Recognition of a PepSY domain by a helical minibinder

The surface covered on this target, a PepSY domain-containing protein from Paenibacillus, runs from a hydrophobic loop, across polar strand residues, to a second loop and the start of a helix. A 64-residue binder lies along it, making most of its contacts through the first of its helices. None of these binders has been made or assayed, and all structures and binding effects are predictions.

Target sequence: MNHNQNEATANGSSDEVITKAKTTAVQYFKEKYNLDVEITKEEMMPSIVADKVNLEGYVVDHPEQTFKISVDFNTGETSNFVMNPELRKAIKGE

Starting binder: SLSLETLAKIIYKIYEDITALENEVADAEEDGDDETVKILKSRIDMLEDALKIVMAEYYAVAAQ

The predicted pose of the binder on its target:
Amino acid sequence: MNHNQNEATANGSSDEVITKAKTTAVQYFKEKYNLDVEITKEEMMPSIVADKVNLEGYVVDHPEQTFKISVDFNTGETSNFVMNPELRKAIKGE
Amino acid sequence: SLSLETLAKIIYKIYEDITALENEVADAEEDGDDETVKILKSRIDMLEDALKIVMAEYYAVAAQ
Repeated sequence: MNHNQNEATANGSSDEVITKAKTTAVQYFKEKYNLDVEITKEEMMPSIVADKVNLEGYVVDHPEQTFKISVDFNTGETSNFVMNPELRKAIKGE
Repeated sequence: SLSLETLAKIIYKIYEDITALENEVADAEEDGDDETVKILKSRIDMLEDALKIVMAEYYAVAAQ
């Protein structure tokens, strides 16, 4: 059998979902707070629990300003926000 | 044993509770209340352990 049937690694819908969720989260912080952020951790919730990606990250040039956010990959809705004290202070205008 | 639907609801609730506690940690950190931070982080650790147990039960039941 010389057929090289490659199961497409790009057929991992979780990678597309995670990439889209990261884009949504970055856009959320930019639009709402005018902050540029970097996502450092991504975790898909089990699909039977929720259609959400859990994300962690920080503000570019201010790595002490950290957050967590979830993105529903069907609706684009954001939820489950956690912002650490340094980020909260920055948002309040210091 | 519990149903898959019930286990999924428990898992979702644990995720919600961890998020709420993480926000309480951030509040206590802002106040400099180190004792409250320690208590809340211990509670989060216990919930993360419970989450692992319930997730394992979920997958065990699902494999039946």

Each variant is built on the best design so far, the incumbent, and compared with it. Residues belong to the binder unless assigned to the target.

The first variant is Y12V+E22L+N23D. Tyr12 rests on target Val49 and Ala50, Glu22 pairs with target Lys68, and Asn23 hydrogen-bonds to the target's Arg88 and Phe81 backbone. The mutations yield a much looser predicted binder, with no reliable pose. Losing aromatic packing and polar bonds together is a plausible cause.

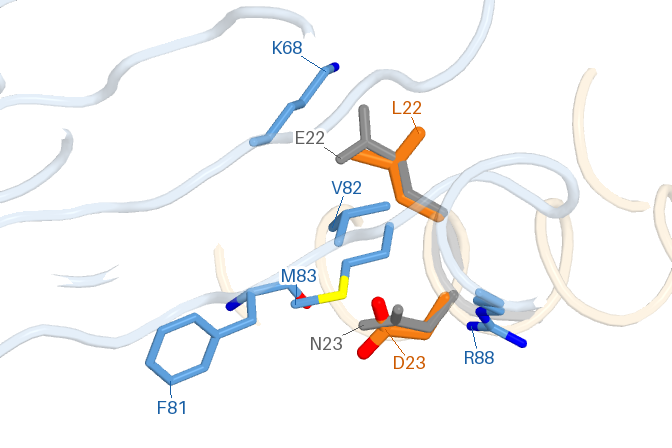
E22L+N23D is overlaid on the earlier pose near target Lys68, Phe81 and Arg88, with old side chains gray, new ones orange and target residues blue. Only one of the repeated predictions is pictured each time, with dashes for its possible hydrogen bonds; the text counts only contacts that most of the models share.

In A8L+E22L+E30K, Ala8 starts against target Ile48, while Glu22 and Glu30 form salt bridges with target Lys68 and Arg88. Compared with the incumbent, the set is predicted to reduce affinity sharply. The binder's placement becomes uncertain, perhaps because both bridges are removed and a lysine now faces an arginine.

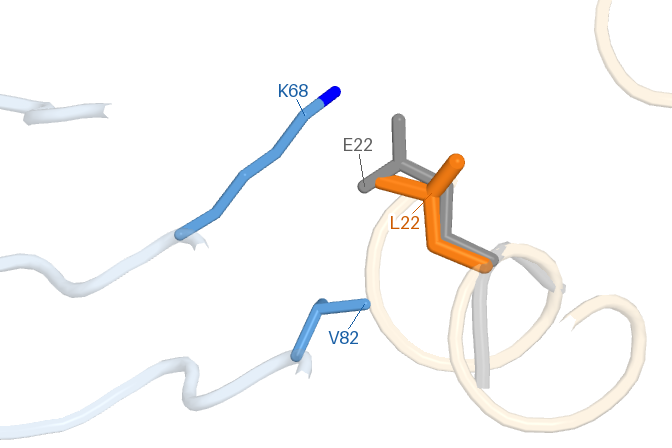
E22L is overlaid on the earlier pose beside target Lys68 and Val82.

T19S+E22Y+D27W alters Thr19, which touches target Asn80, and the acids paired with target Lys68 and Arg88. When it is introduced, modelled binding declines steeply. No clear pose emerges; bulky aromatics may be poor substitutes for the two charges together.

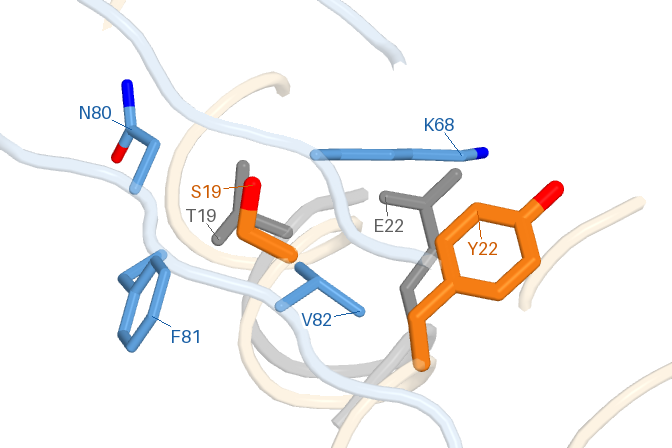
T19S+E22Y is shown with target Lys68, Asn80 and Val82.

Y15W+N23F enlarges Tyr15, which lies on target Met45, and Asn23, which bonds to the target's Phe81 backbone. Following these mutations, the complex shows severely impaired predicted binding and no dependable geometry. Phenylalanine cannot make the amide's hydrogen bonds, and either ring might crowd the interface.

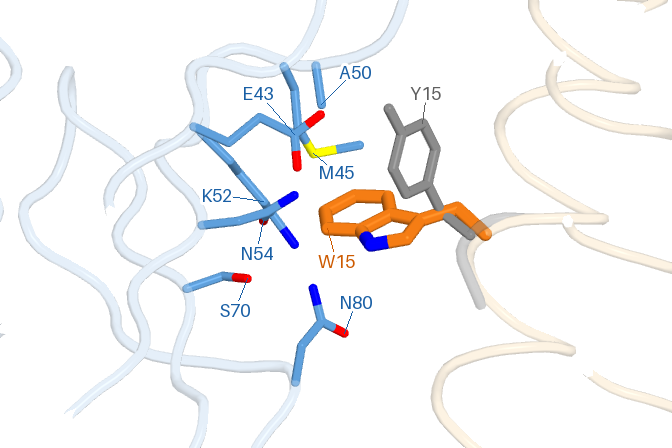
Y15W is overlaid on the earlier pose among target Glu43, Met45 and Asn54.

E30D+Y58F trims Glu30, which meets target Pro85 and Arg88, and Tyr58, which meets target Ile48. The change decreases the binder's predicted affinity and leaves its pose unresolved. Aspartate may be too short for the salt bridge, although the missing hydroxyl could also matter.

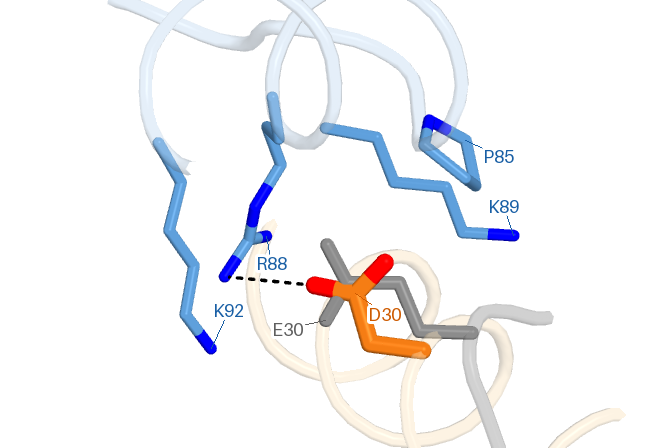
E30D is shown with target Pro85 and Arg88.

Y15F+E22Y replaces the tyrosine on target Met45 and the glutamate on target Lys68 and Val82. It yields a binder predicted to be about equivalent to the incumbent. Phe15 touches target Met45, Asn54 and Asn80, while Tyr22 keeps its neighbors without the salt bridge. Added packing may offset the lost charge pair. The starting design remains the incumbent.

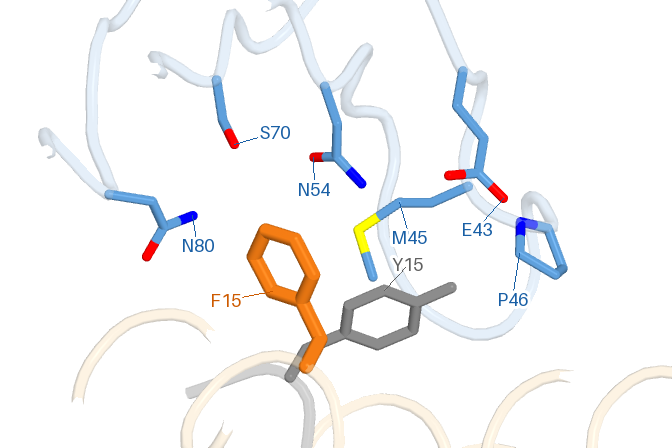
Y15F is shown with target Met45, Asn54 and Asn80.

In A26Y+V61K, Ala26 initially only grazes target Met83, Pro85 and Arg88, and Val61 has no lasting contact. The pair is predicted to enhance affinity greatly, and both mutations are carried forward. Tyr26 spreads over target Val82, Met83, Asn84, Pro85 and Arg88, while Lys61 stays unengaged. Elsewhere, Ala8 and Lys9 gain contact with target Val49 as Ile11 loses it, and Glu29 and Glu30 leave target Pro85. The ring probably helps by covering surface beyond a methyl group's reach, though neither mutation is tested alone.

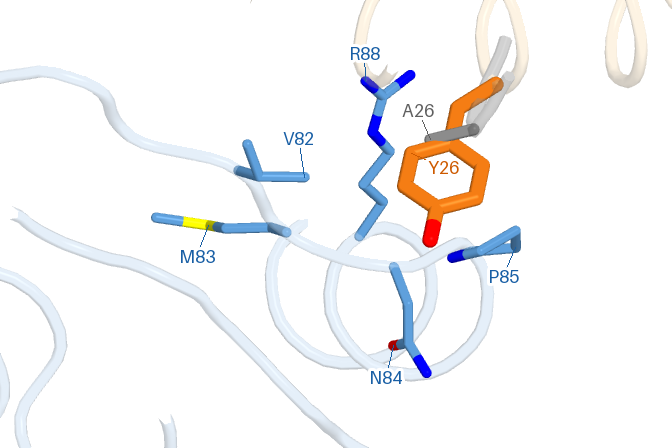
A26Y is shown with target Val82, Met83, Asn84, Pro85 and Arg88.

K9L+I18T+Y26A changes Lys9 on target Val49, the noncontacting Ile18, and Tyr26 on the patch around target Met83. When it enters the new incumbent, computed binding declines sharply. Ala26 retains only target Pro85, Leu9 scarcely reaches target Val49, and Thr18 is unengaged. This fits a substantial role for the ring without isolating it.

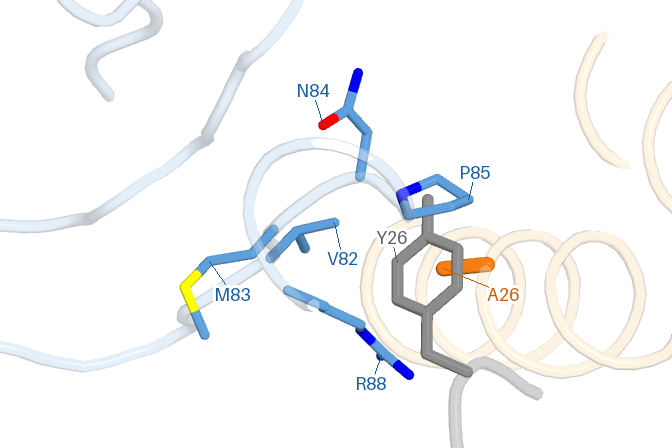
Y26A is shown with target Val82 through Pro85 and Arg88.

T19S+V54A shrinks Thr19, now against target Asn80 and Val82, and Val54, which has no stable target partner. The resulting complex shows greatly impaired predicted binding. Ser19 keeps only target Asn80, and contacts along the hydrophobic loop rearrange. Threonine's methyl may supply useful packing, or Val54 may support the binder's fold.

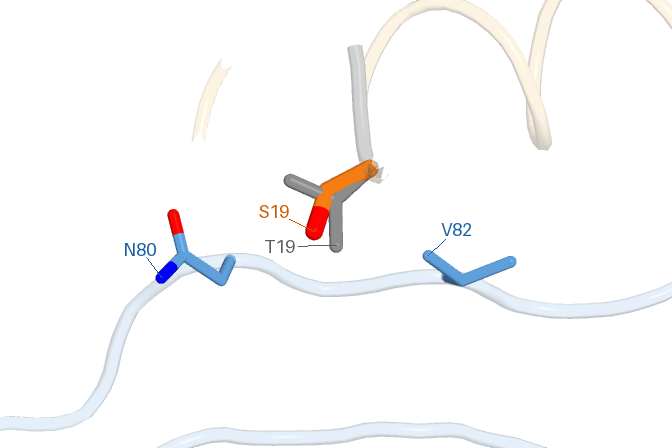
T19S is shown with target Asn80 and Val82.

Y26A+D27E removes the ring spanning target Val82 through Pro85 and lengthens the aspartate paired with target Arg88. The change strongly decreases predicted affinity, and no pose can be trusted. Loss of the ring is again a likely contributor, possibly compounded by a misplaced carboxylate.

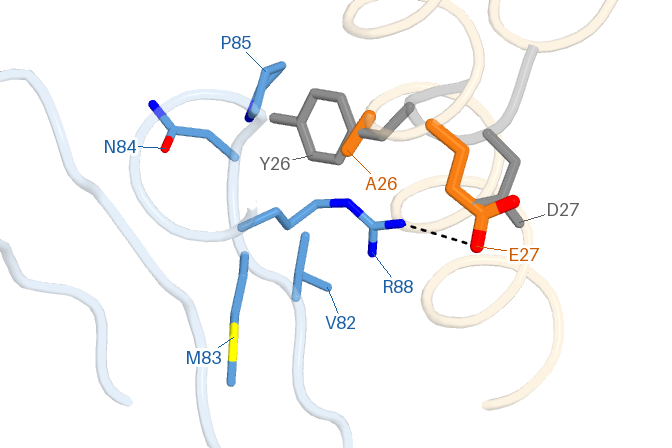
Y26A+D27E is shown with target Met83, Pro85 and Arg88.

E30W+Y58K replaces Glu30, bridged to target Arg88, and Tyr58, now resting on target Pro46. Applied to the incumbent, it yields a far looser binder in the model, without a settled pose. Removing a salt bridge while putting charge beside a nonpolar loop could weaken both ends of the interface.

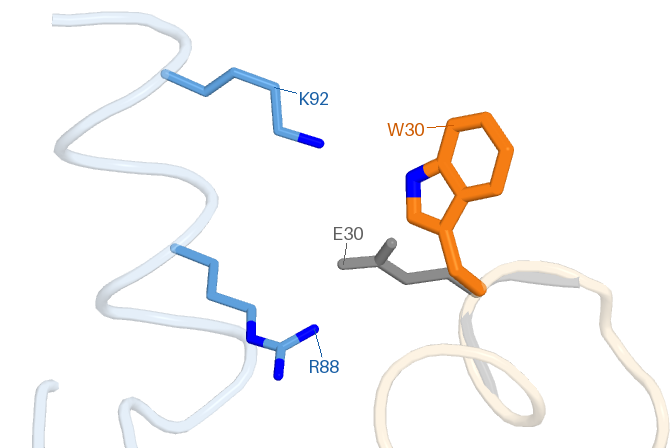
E30W is overlaid on the earlier pose near target Arg88 and Lys92.

E29R+Y59A concerns the rim, where Glu29 brushes target Pro85 and Tyr59 brushes target Met44 and Pro46. The pair is predicted to reduce affinity greatly, and the pose is indeterminate. Such slight contacts do not explain so large a loss.

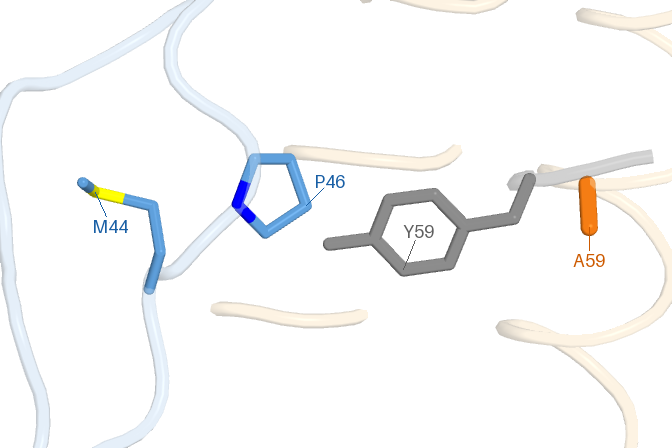
Y59A is overlaid on the earlier pose near target Met44 and Pro46.

In V25A+R43K+Y58L, only Tyr58 starts with a steady partner, target Pro46. When these mutations are introduced, predicted binding improves, and the variant becomes the incumbent. Leu58 lies against target Pro46 and Ile48, while Ala25 and Lys43 remain unengaged. Tyr15 gains a hydrogen bond to target Glu43, and Ile11 and Glu29 regain target Val49 and Pro85, although some other loop contacts lapse. Branched leucine may fit the loop better than a flat ring, but the accompanying mutations could act indirectly.

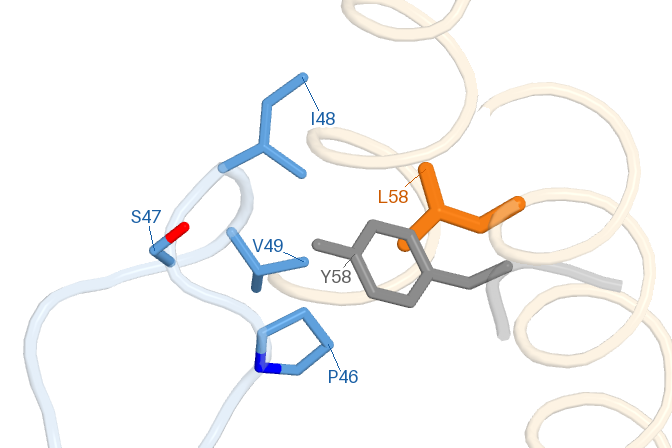
Y58L is shown with target Pro46 and Ile48.

A8L+Y15W+Y59R alters Ala8 on target Ile48 and Val49, Tyr15 on target Glu43 and Met45, and Tyr59 at the fringe of target Pro46. Afterward, the modelled complex shows heavily impaired binding. Leu8 keeps only target Val49, Trp15 trades target Glu43 for Asn54 and Asn80, and Arg59 finds no partner. Leu58 also leaves target Pro46, suggesting that added bulk disturbs the binder's seating.

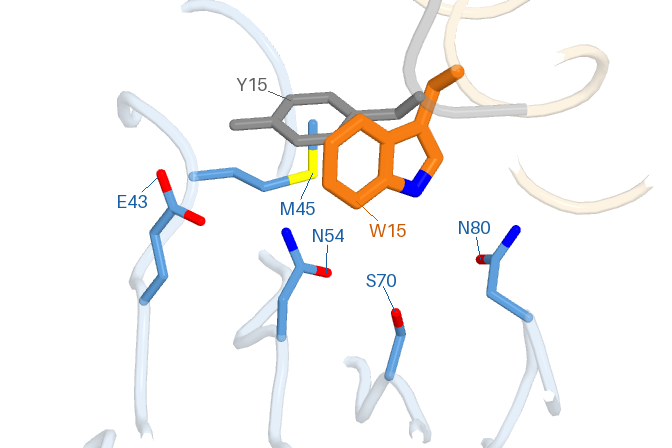
Y15W is shown with target Glu43, Met45, Asn54 and Asn80.

E22Y+L58G replaces the glutamate paired with target Lys68 and the leucine on target Pro46 and Ile48. The change greatly decreases expected affinity. Tyr22 packs without a salt bridge, and Gly58 hardly reaches the loop. Because E22Y is tolerated alongside Y15F, suspicion falls on glycine, which offers no side chain and tends to destabilize helices.

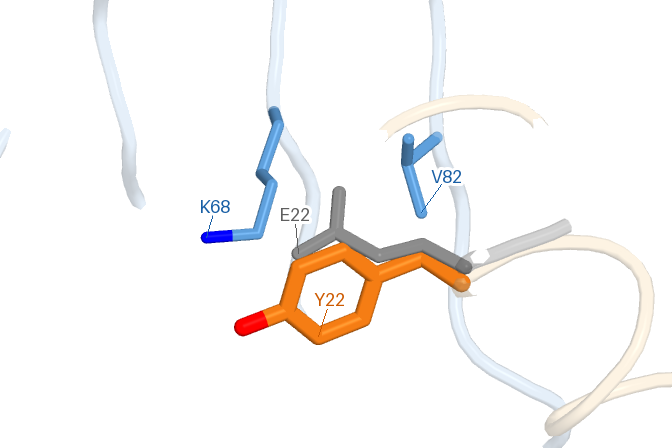
E22Y is shown with target Lys68 and Val82.

L4I+E22Y+D27E changes Leu4, which skims target Ile48, and the acids bridged to target Lys68 and Arg88. It yields a looser predicted binder. Ile4 settles on target Ile48 and Tyr22 keeps its packing, but both bridges disappear, as does Asn23's hydrogen bond to target Arg88. Glu27 scarcely meets that arginine, suggesting that length matters as well as charge.

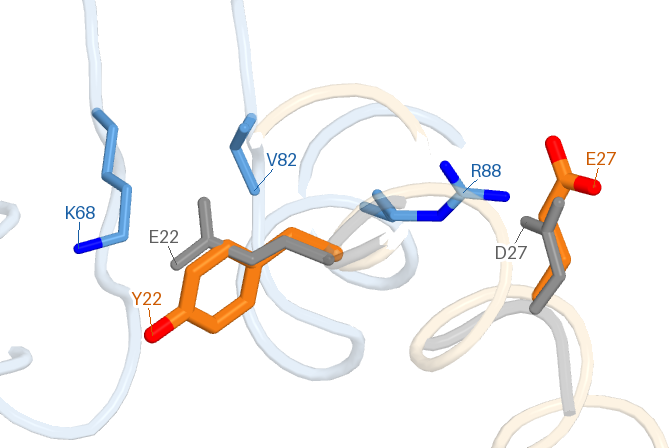
E22Y+D27E is shown with target Lys68, Val82 and Arg88.

A8W+Y15I+E29Q replaces Ala8 on target Ile48 and Val49, Tyr15 on target Glu43 and Met45, and Glu29 on target Pro85. Relative to the incumbent, it is predicted to reduce affinity severely, leaving no credible pose. Tryptophan may crowd the loop, and isoleucine cannot supply tyrosine's hydrogen bond.

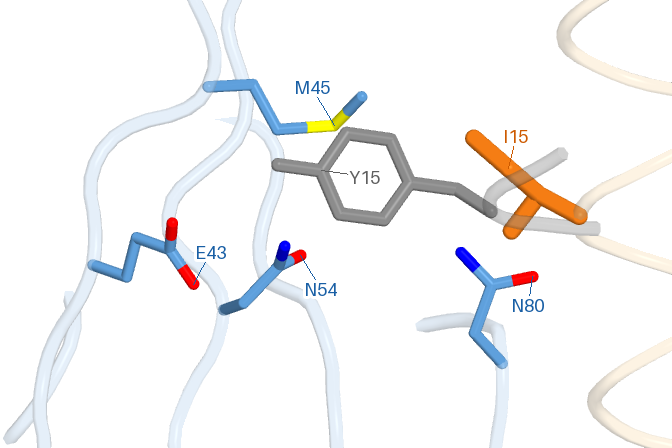
Y15I is shown with target Glu43 and Met45.

The best design overall carries V25A+A26Y+R43K+Y58L+V61K. It is predicted to bind far better than the start, through a confidently modelled interface.

Final binder: SLSLETLAKIIYKIYEDITALENEAYDAEEDGDDETVKILKSKIDMLEDALKIVMAELYAKAAQ

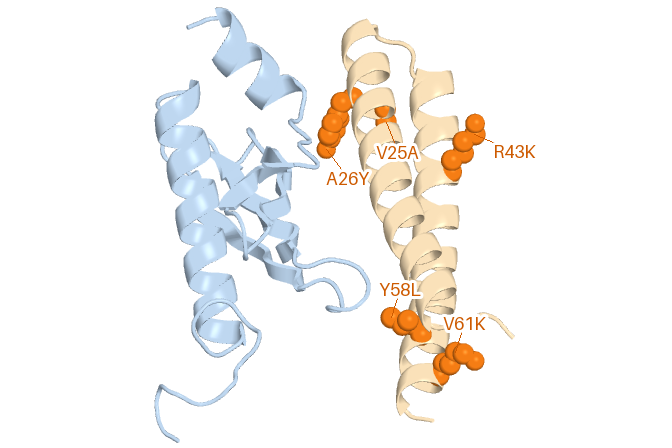
The final complex is shown with the target pale blue, the binder pale orange and side chains that differ from the start as orange spheres.

The predictions favor a binder that meets the target's hydrophobic loop, from Met45 to Ala50, with a small Ala8, nonpolar Ile11, Met55 and Leu58, and aromatic Tyr12 and Tyr15. At the target's second loop they favor Thr19, the backbone hydrogen bond made by Asn23, and a broad ring at position 26. Asp27 and Glu30 complement target Arg88, and Glu22 complements target Lys68, though tyrosine is tolerated at 22 alongside Phe15.

Since every variant combines mutations, the cautions are inferences. The predictions argue against bulk at binder position 8, tryptophan or isoleucine at 15, alanine at 26, lysine or glycine at 58, and changes to the length or charge of the acids facing target Arg88.